Mutating an antibody against an actinomycete carrier domain

The target is a carrier domain-containing protein from Actinomycetes.

Target sequence: MDMVSVLKKALSEASEIPVESLQDDAALEQQGISSFQLVTAYVWLENELDISFQGDQMPYSTTVTIAELAKVVEEIRVGA

Starting antibody Fv, numbered sequentially along its heavy (H:) and light (L:) chains, with target residues left unprefixed: VH: QVQLKQSDAELVKPGASVKISCKASGYNIARLIIHWVKQKPEQGLDWIGYIIIKLDLTKYNEKFKDKVTLTADKSSSTASMHLNSLTSEDSAVYFCKRNKMSVSYWGQGTTLTVSS VL: DILMTQSHKFMSTSVGDRVSITCKASQDVDDDLAWYQQKPGRSPKVLIYSATNRHTGVPDRFTGSGSGTDFTLTISNVQSEDLTDYFCQQGYSTPWTFGVGTKLELK

In silico complex, binder last:
């Protein structure tokens, strides 16, 4: 499973930014992704991965990158 | 595993409105994204839209945007689809479904017949 | 909208045969392709997800292959209960779209 791809799909759905336009190594806010859209993407991921994120497991700042988020999500998924 | 139970078949007249329900059991519906699909025999299947129940957010296929309203009630674990201004073109089987990483769980379907 | 084309609406086969059902996307959908089986009067049942992965409980005679735009569902050793409808769905981009289906019939 390529978690970067799964995360990009969730972010694209939440933001309406095309998947091919999302960059792995740029901060979400530099790509026009809001905190609300990030929360929306997390809910999408919870449904798709059939997991529940605890409030302290996920960053809510949009200064993080997709690559960093993918690593966090993957650690939660395999630990679940 | 999620089980989706849909409301019974409906026979209605043109111009009326109808509400088709989809009740989830075995899971907290608030976490779910519920999709709706229309199936006509010779014409195949159409994705109608979804509702992200936790956030009360909807997305619609543009061809259904003026026909359909999607809602959910967390306390009853029920998602609903309201269709307005019914015509014979709305006669179909309607499904709710939940996706889980490319795996789908489907309700049993609700047959809607619009007849004068 | 991404058009999903199943070139054969009907395919004739015999019990014990191998049959391949095809699905072509009008643009690249990566591996975000599912195959469904649907019996008359029933809801669709997922057979294959992510183009190649069998869903839990699906017999080994069902095999999915392909990526990008060209996808195939192969049924080896066809059984009588396999003589029904099959369709593909892309989940790459909304609106998510379906093939119109292929009905597998007894020769």
């Amino acid at each position: 499973m390529d978690m970067v791809s799964v995360l990009k799909k969730a972010l694209s759905e939440a933001s309406e930014i095309p998947v091919e336009s999302l960059q792995d190594d740029a901060a979400l806010e530099q790509q026009g992704i809001s905190s609300f859209q990030l929360v929306t993407a997390y809910v999408w991921l919870e449904n798709e991965l059939d997991i529940s994120f605890q409030g302290d497991q996920m960053p809510y700042s949009t200064t993080v990158t997709i690559a960093e988020l993918a690593k966090v999500v993957e650690e939660i998924r395999v630990g679940a | 595993q999620v089980q989706l139970k849909q409301s019974d078949a409906e026979l209605v007249k043109p111009g009326a409105s109808v509400k088709i329900s989809c009740k989830a059991s075995g899971y907290n519906i608030a976490r779910l994204i519920i999709h709706w699909v229309k199936q006509k025999p010779e014409q195949g299947l159409d994705w109608i839209g979804y509702i992200i129940i936790k956030l009360d957010l909807t997305k619609y296929n543009e061809k259904f945007k003026d026909k359909v309203t999607l809602t959910a009630d967390k306390s009853s674990s029920t998602a609903s689809m309201h269709l307005n201004s019914l015509t014979s073109e709305d006669s179909a089987v309607y499904f709710c479904k939940r996706n889980k990483m490319s795996v789908s769980y489907w309700g049993q379907g609700t047959t809607l017949t619009v007849s004068s | 909208d991404i058009l999903m084309t199943q070139s054969h609406k009907f395919m004739s086969t015999s019990v014990g045969d191998r049959v391949s059902i095809t699905c072509k996307a009008s643009q690249d959908v990566d591996d975000d392709l599912a195959w469904y089986q649907q019996k008359p009067g029933r809801s669709p049942k997922v057979l294959i997800y992510s183009a190649t992965n069998r869903h839990t409980g699906v017999p080994d005679r069902f095999t999915g292959s392909g990526s990008g735009t060209d996808f195939t569902l192969t049924i080896s050793n066809v059984q009588s209960e396999d003589l029904t409808d099959y369709f593909c769905q892309q989940g790459y981009s909304t609106p998510w779209t379906f093939g119109v289906g292929t009905k597998l019939e007894l020769k």

All structures and binding outcomes here come from computation, not measurement.

The first candidate is L:Tyr92Gln, in CDR-L3, where the tyrosine only grazes Glu20. Its predicted affinity stays about level with the starting design, which remains the current lead. The glutamine makes no lasting contact, suggesting that the ring contributes little.

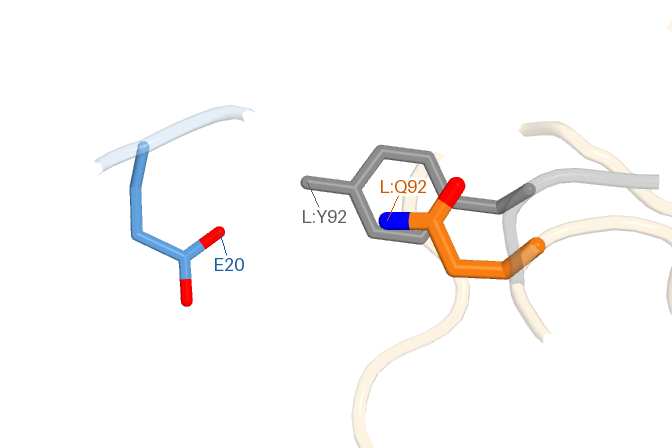
L:Tyr92Gln near Glu20, with the old side chain gray, the new one orange and target residues blue. In every panel, a dashed line is a polar contact in that particular model; the discussion ignores those that don't recur across predictions.

H:Ile33Val shortens a CDR-H1 residue that rests against Trp44 and Asn47 and hydrogen-bonds to Asn47 through its backbone. Predicted binding increases, making this the current lead. Valine keeps all those contacts, so they don't explain the gain, though a branched side chain one carbon smaller may fit more comfortably.

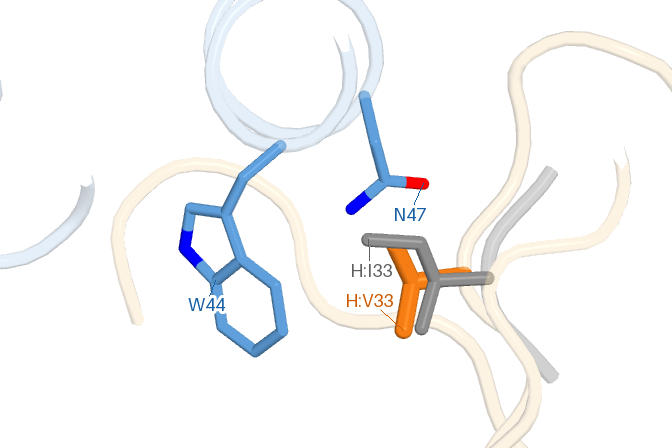
H:Ile33Val with Trp44 and Asn47.

Next door, H:Leu32Asn replaces a leucine that just brushes Asn47. The antibody is predicted to bind much worse, with no reliable bound arrangement. So faint a contact hardly accounts for that. Perhaps the hydrophobic leucine supports the loop's shape.

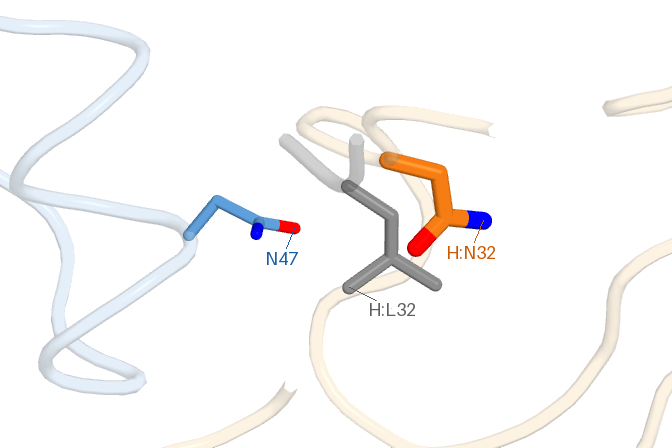
H:Leu32Asn beside Asn47.

H:Tyr50Ser/L:Thr94Pro changes a CDR-H2 tyrosine that hydrogen-bonds to Glu13 and lies against both Glu13 and Trp44, plus a CDR-L3 threonine at the edge of Glu13. Modelled affinity falls far below the current lead, and the complex becomes uncertain. Serine is probably too short to span both partners, but proline could also distort its loop.

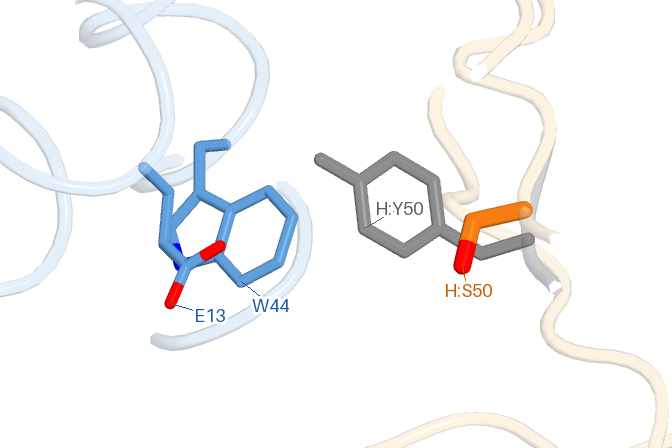
H:Tyr50Ser with Glu13 and Trp44.

H:Tyr27Leu/H:Lys100Asp alters two residues touching Asp50: the CDR-H1 tyrosine donates a hydrogen bond, and the CDR-H3 lysine forms a salt bridge. The antibody's hold is expected to loosen greatly, and no dependable placement emerges. Leucine's side chain cannot hydrogen-bond and aspartate likely repels Asp50, so either could contribute.

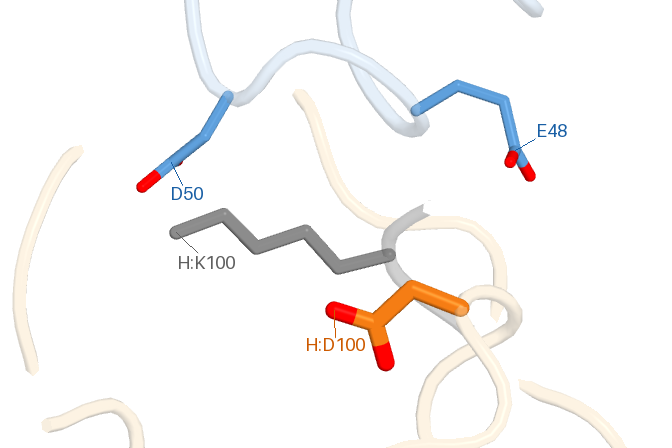
H:Lys100Asp overlaid on the earlier design's pose, with Glu48 and Asp50.

H:Tyr27Arg changes that same tyrosine beside Asp50 on its own. If tested, it should come out behind the current lead. Although its charge complements aspartate, the arginine finds no stable partner. A flexible chain may settle here less readily than a ring.

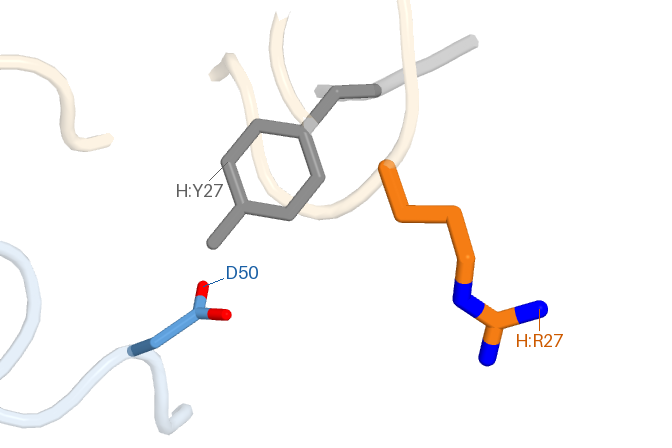
H:Tyr27Arg near Asp50.

H:Lys100Asn swaps the lysine paired with Asp50 for a shorter, neutral residue. Predicted affinity sinks below the current lead. Asparagine leans on Glu48 instead, and the salt bridge is gone. This acidic patch appears to favor a positive charge at H:100.

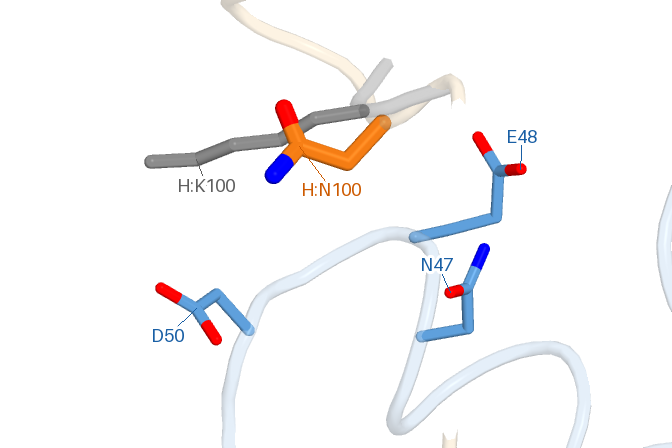
H:Lys100Asn with Asn47, Glu48 and Asp50.

In H:Arg31Ile/H:Met101Trp, the original CDR-H1 arginine touches Glu46 and Ile51, pairs with Asp50 and hydrogen-bonds to Ser52. The CDR-H3 methionine nestles against Val6, Glu48 and Leu49, its backbone bonding to Glu48. Computed binding decreases. Isoleucine retains only Glu46 and tryptophan only Glu48, although H:Ser102 adds a backbone hydrogen bond to Glu48. The rigid indole may suit this hydrophobic patch poorly, but the two effects cannot be separated.

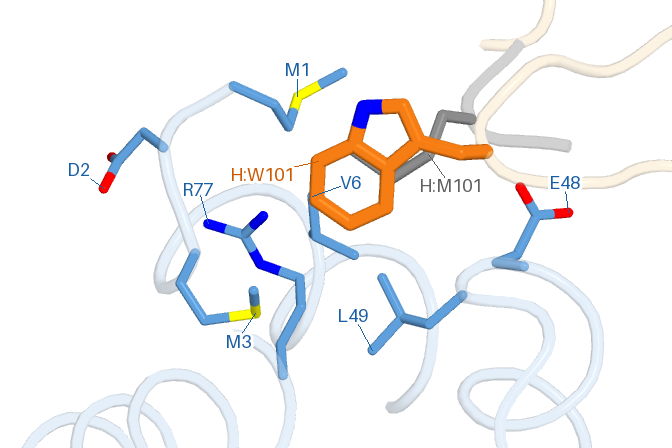
H:Met101Trp with nearby target residues, including Val6, Glu48 and Leu49.

H:Ile52Val/L:Asp32Val trims a CDR-H2 isoleucine lying on Val43 and Trp44 and replaces a CDR-L1 aspartate salt-bridged to Lys9. The antibody is predicted to bind far worse, without a trustworthy bound structure. Valine cannot pair with lysine, which is a plausible cause, though thinner packing at H:52 may also matter.

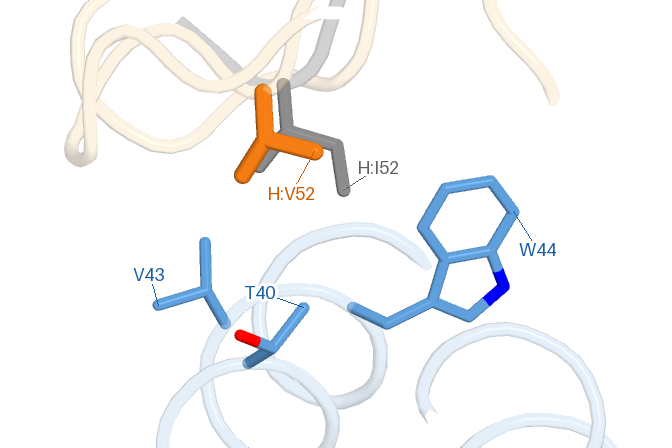
H:Ile52Val with Thr40, Val43 and Trp44.

L:Ser93Thr/L:Trp96Glu falls within CDR-L3, where the serine has no regular partner and the tryptophan sits against Glu13 and Trp44. In silico, affinity improves greatly, and both mutations enter the current lead. Neither new residue touches the target consistently. L:Thr94 now contacts and hydrogen-bonds to Glu13, while L:Gly91 loses its backbone bond to Lys9. Removing the bulky ring may let the loop resettle, but the contacts explain little of so large a gain, and neither mutation can be credited alone.

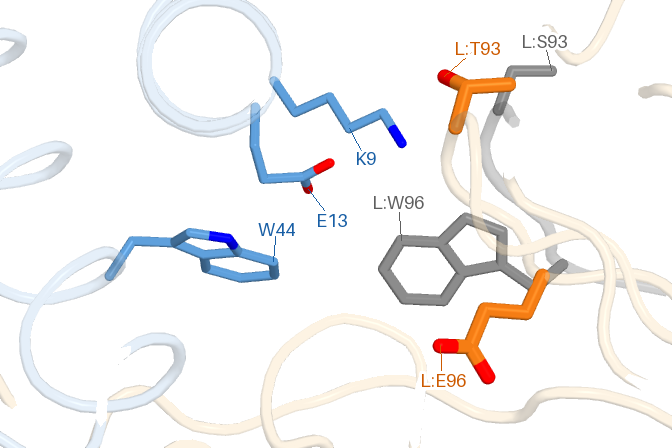
L:Trp96Glu and L:Ser93Thr with Lys9, Glu13 and Trp44.

H:Arg31Tyr/H:Tyr50Leu replaces the arginine bonded to Asp50, Ile51 and Ser52, and the tyrosine spanning Glu13 and Trp44. The modelled grip loosens. H:Tyr31 spreads across Glu46, Asn47 and Asp50 through Ser52, hydrogen-bonding to Asp50, and H:Lys59 gains a bond to the Glu13 backbone. However, H:Leu50 keeps only Trp44, and H:Ile52 slips off that residue. The new contacts may not repay the lost tyrosine hydroxyl and arginine charge.

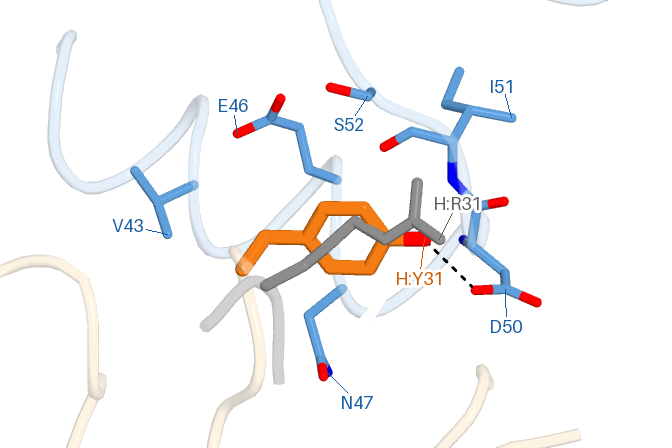
H:Arg31Tyr with target residues including Glu46, Asp50 and Ser52.

H:Tyr50Ile/H:Met101Ala removes the same tyrosine from Glu13 and Trp44, along with the methionine touching Val6 and Glu48. It should finish far behind the current lead, and its position on the target is unresolved. Isoleucine offers Glu13 no hydroxyl and alanine has little reach, so two separate patches probably suffer.

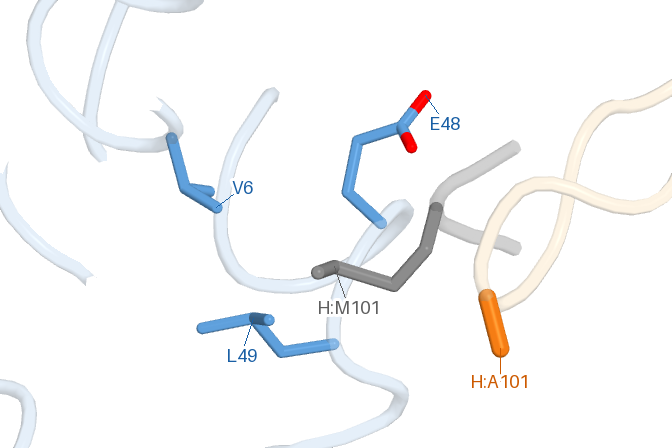
H:Met101Ala with Val6, Glu48 and Leu49.

H:Tyr50Asp/H:Leu57Ala again changes the tyrosine at Glu13, together with a CDR-H2 leucine resting on Phe36. Predicted affinity drops far below the current lead. Aspartate puts a negative charge beside Glu13, and alanine loses Phe36. H:Lys59 still touches Glu13 and now bonds to the Ser12 backbone, but its salt bridge disappears, as do the H:Lys54 bridge to Glu46 and the L:Thr94 bond to Glu13. Repulsion and lost packing likely combine.

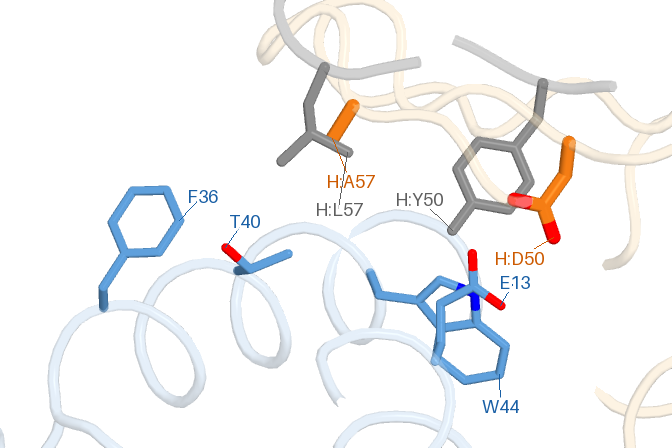
H:Tyr50Asp and H:Leu57Ala with Glu13, Phe36, Thr40 and Trp44.

H:Lys54Gln/L:Asp31Glu involves a CDR-H2 lysine that lies on Val43 and pairs with Glu46, and a CDR-L1 aspartate skimming Met1. Computed binding decreases sharply. Glutamine keeps Val43 but forfeits the salt bridge, and the glutamate has no consistent contact. H:Arg31 also loses its Asp50 bridge and Ile51 packing. The missing lysine charge is a likely factor, though it is not tested alone.

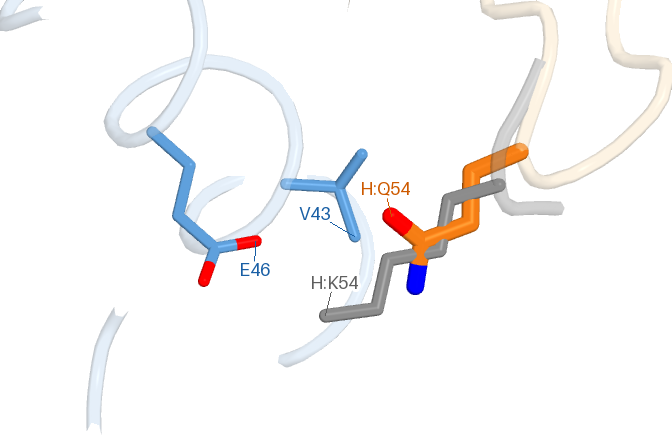
H:Lys54Gln with Val43 and Glu46.

H:Leu32Lys/H:Leu55Phe changes the leucine bordering Asn47 and a CDR-H2 leucine seated on Thr40 and Val43. The antibody is predicted to bind much worse, with no convincing docked arrangement. Lysine may unsettle CDR-H1, as suspected for asparagine earlier, while phenylalanine could crowd the target helix.

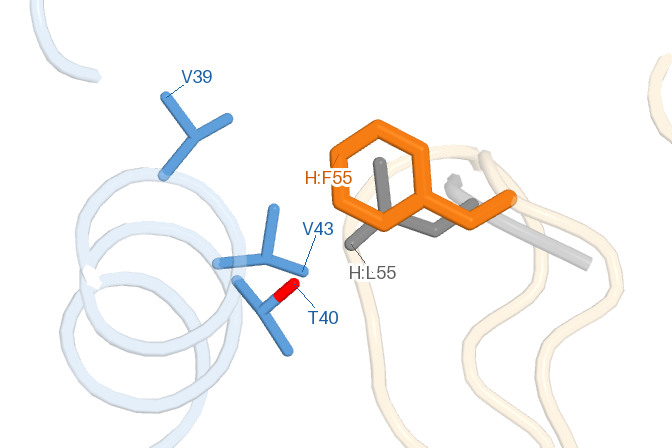
H:Leu55Phe with Val39, Thr40 and Val43.

H:Tyr27His/H:Arg31Ser replaces the tyrosine resting on Asp50 and the arginine bonded to Asp50, Ile51 and Ser52. In silico, affinity improves, and the pair joins the current lead. Histidine only brushes Asp50, serine touches and hydrogen-bonds to Glu46, and H:Asn28 now bonds to both the side chain and backbone of Asp50. H:Ile52 loses its packing on Trp44, and L:Thr94 releases Glu13. The smaller residues may jointly make room for a better hydrogen-bond network.

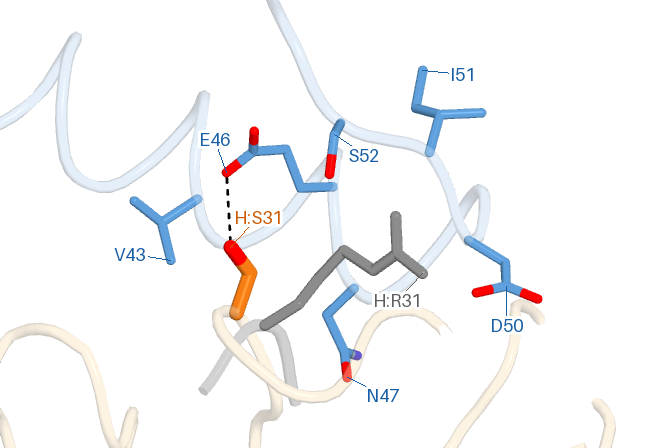
H:Arg31Ser with target residues including Glu46, Asn47 and Asp50.

H:Ile52Phe/H:Lys59Asn enlarges an isoleucine now lightly touching Thr40, Val43 and Trp44, and replaces the CDR-H2 lysine salt-bridged to Glu13. The hold is expected to loosen greatly, and no credible complex results. Crowding by the ring, loss of the charge, or both could be responsible.

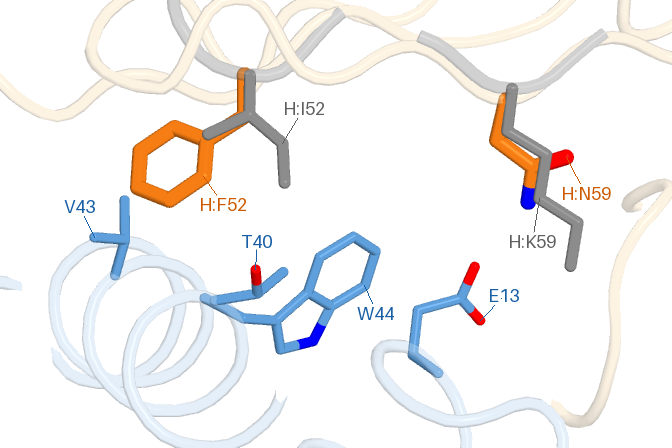
H:Ile52Phe and H:Lys59Asn overlaid on the earlier design's pose, with Glu13, Thr40, Val43 and Trp44.

The best design carries H:Tyr27His/H:Arg31Ser/H:Ile33Val/L:Ser93Thr/L:Trp96Glu. Its interface is confidently modelled, and its predicted binding is far better than at the start.

Final sequence: VH: QVQLKQSDAELVKPGASVKISCKASGHNIASLVIHWVKQKPEQGLDWIGYIIIKLDLTKYNEKFKDKVTLTADKSSSTASMHLNSLTSEDSAVYFCKRNKMSVSYWGQGTTLTVSS VL: DILMTQSHKFMSTSVGDRVSITCKASQDVDDDLAWYQQKPGRSPKVLIYSATNRHTGVPDRFTGSGSGTDFTLTISNVQSEDLTDYFCQQGYTTPETFGVGTKLELK

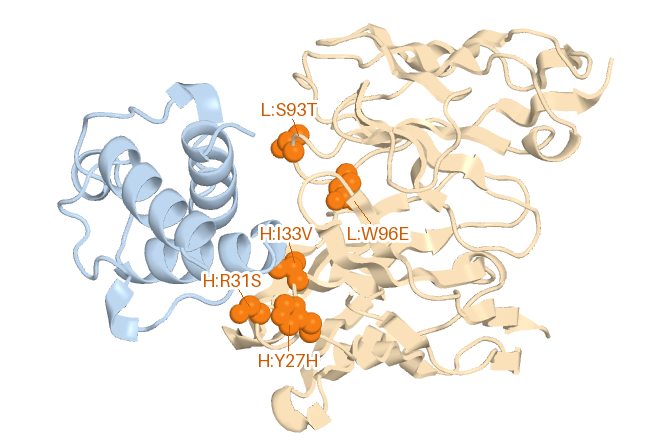
The whole final complex, with the target pale blue, the antibody pale orange and changed side chains as orange spheres.

The predictions favor a binder that covers the target's hydrophobic helix face and answers the charges around it. Moderate aliphatic side chains suit that face: H:Val33 on Trp44 and Asn47, H:Leu55 on Thr40 and Val43, and H:Leu57 on Phe36. H:Tyr50 supplies a ring for Trp44 and a hydroxyl for Glu13, while flexible H:Met101 reaches Met1, Val6 and Glu48.

Around these, the models favor H:Lys59 at Glu13, H:Lys54 at Glu46, H:Arg98 and H:Lys100 at Asp50, and L:Asp32 at Lys9. Small polar H:Asn28 and H:Ser31 bond to Asp50 and Glu46, and H:Arg98 and the backbones of H:Val33 and H:Asn99 hold Asn47. In CDR-L3, the favored pair is L:Thr93 with L:Glu96, despite their lack of steady contact.

The predictions argue against arginine at H:27, polar residues at H:32 and giving up the charge at H:100. More tentatively, since the evidence comes from paired mutations, they discourage replacing H:Tyr50, breaking the lysine salt bridges, putting acids at H:50 or H:100, and adding bulky rings at H:52, H:55 or H:101.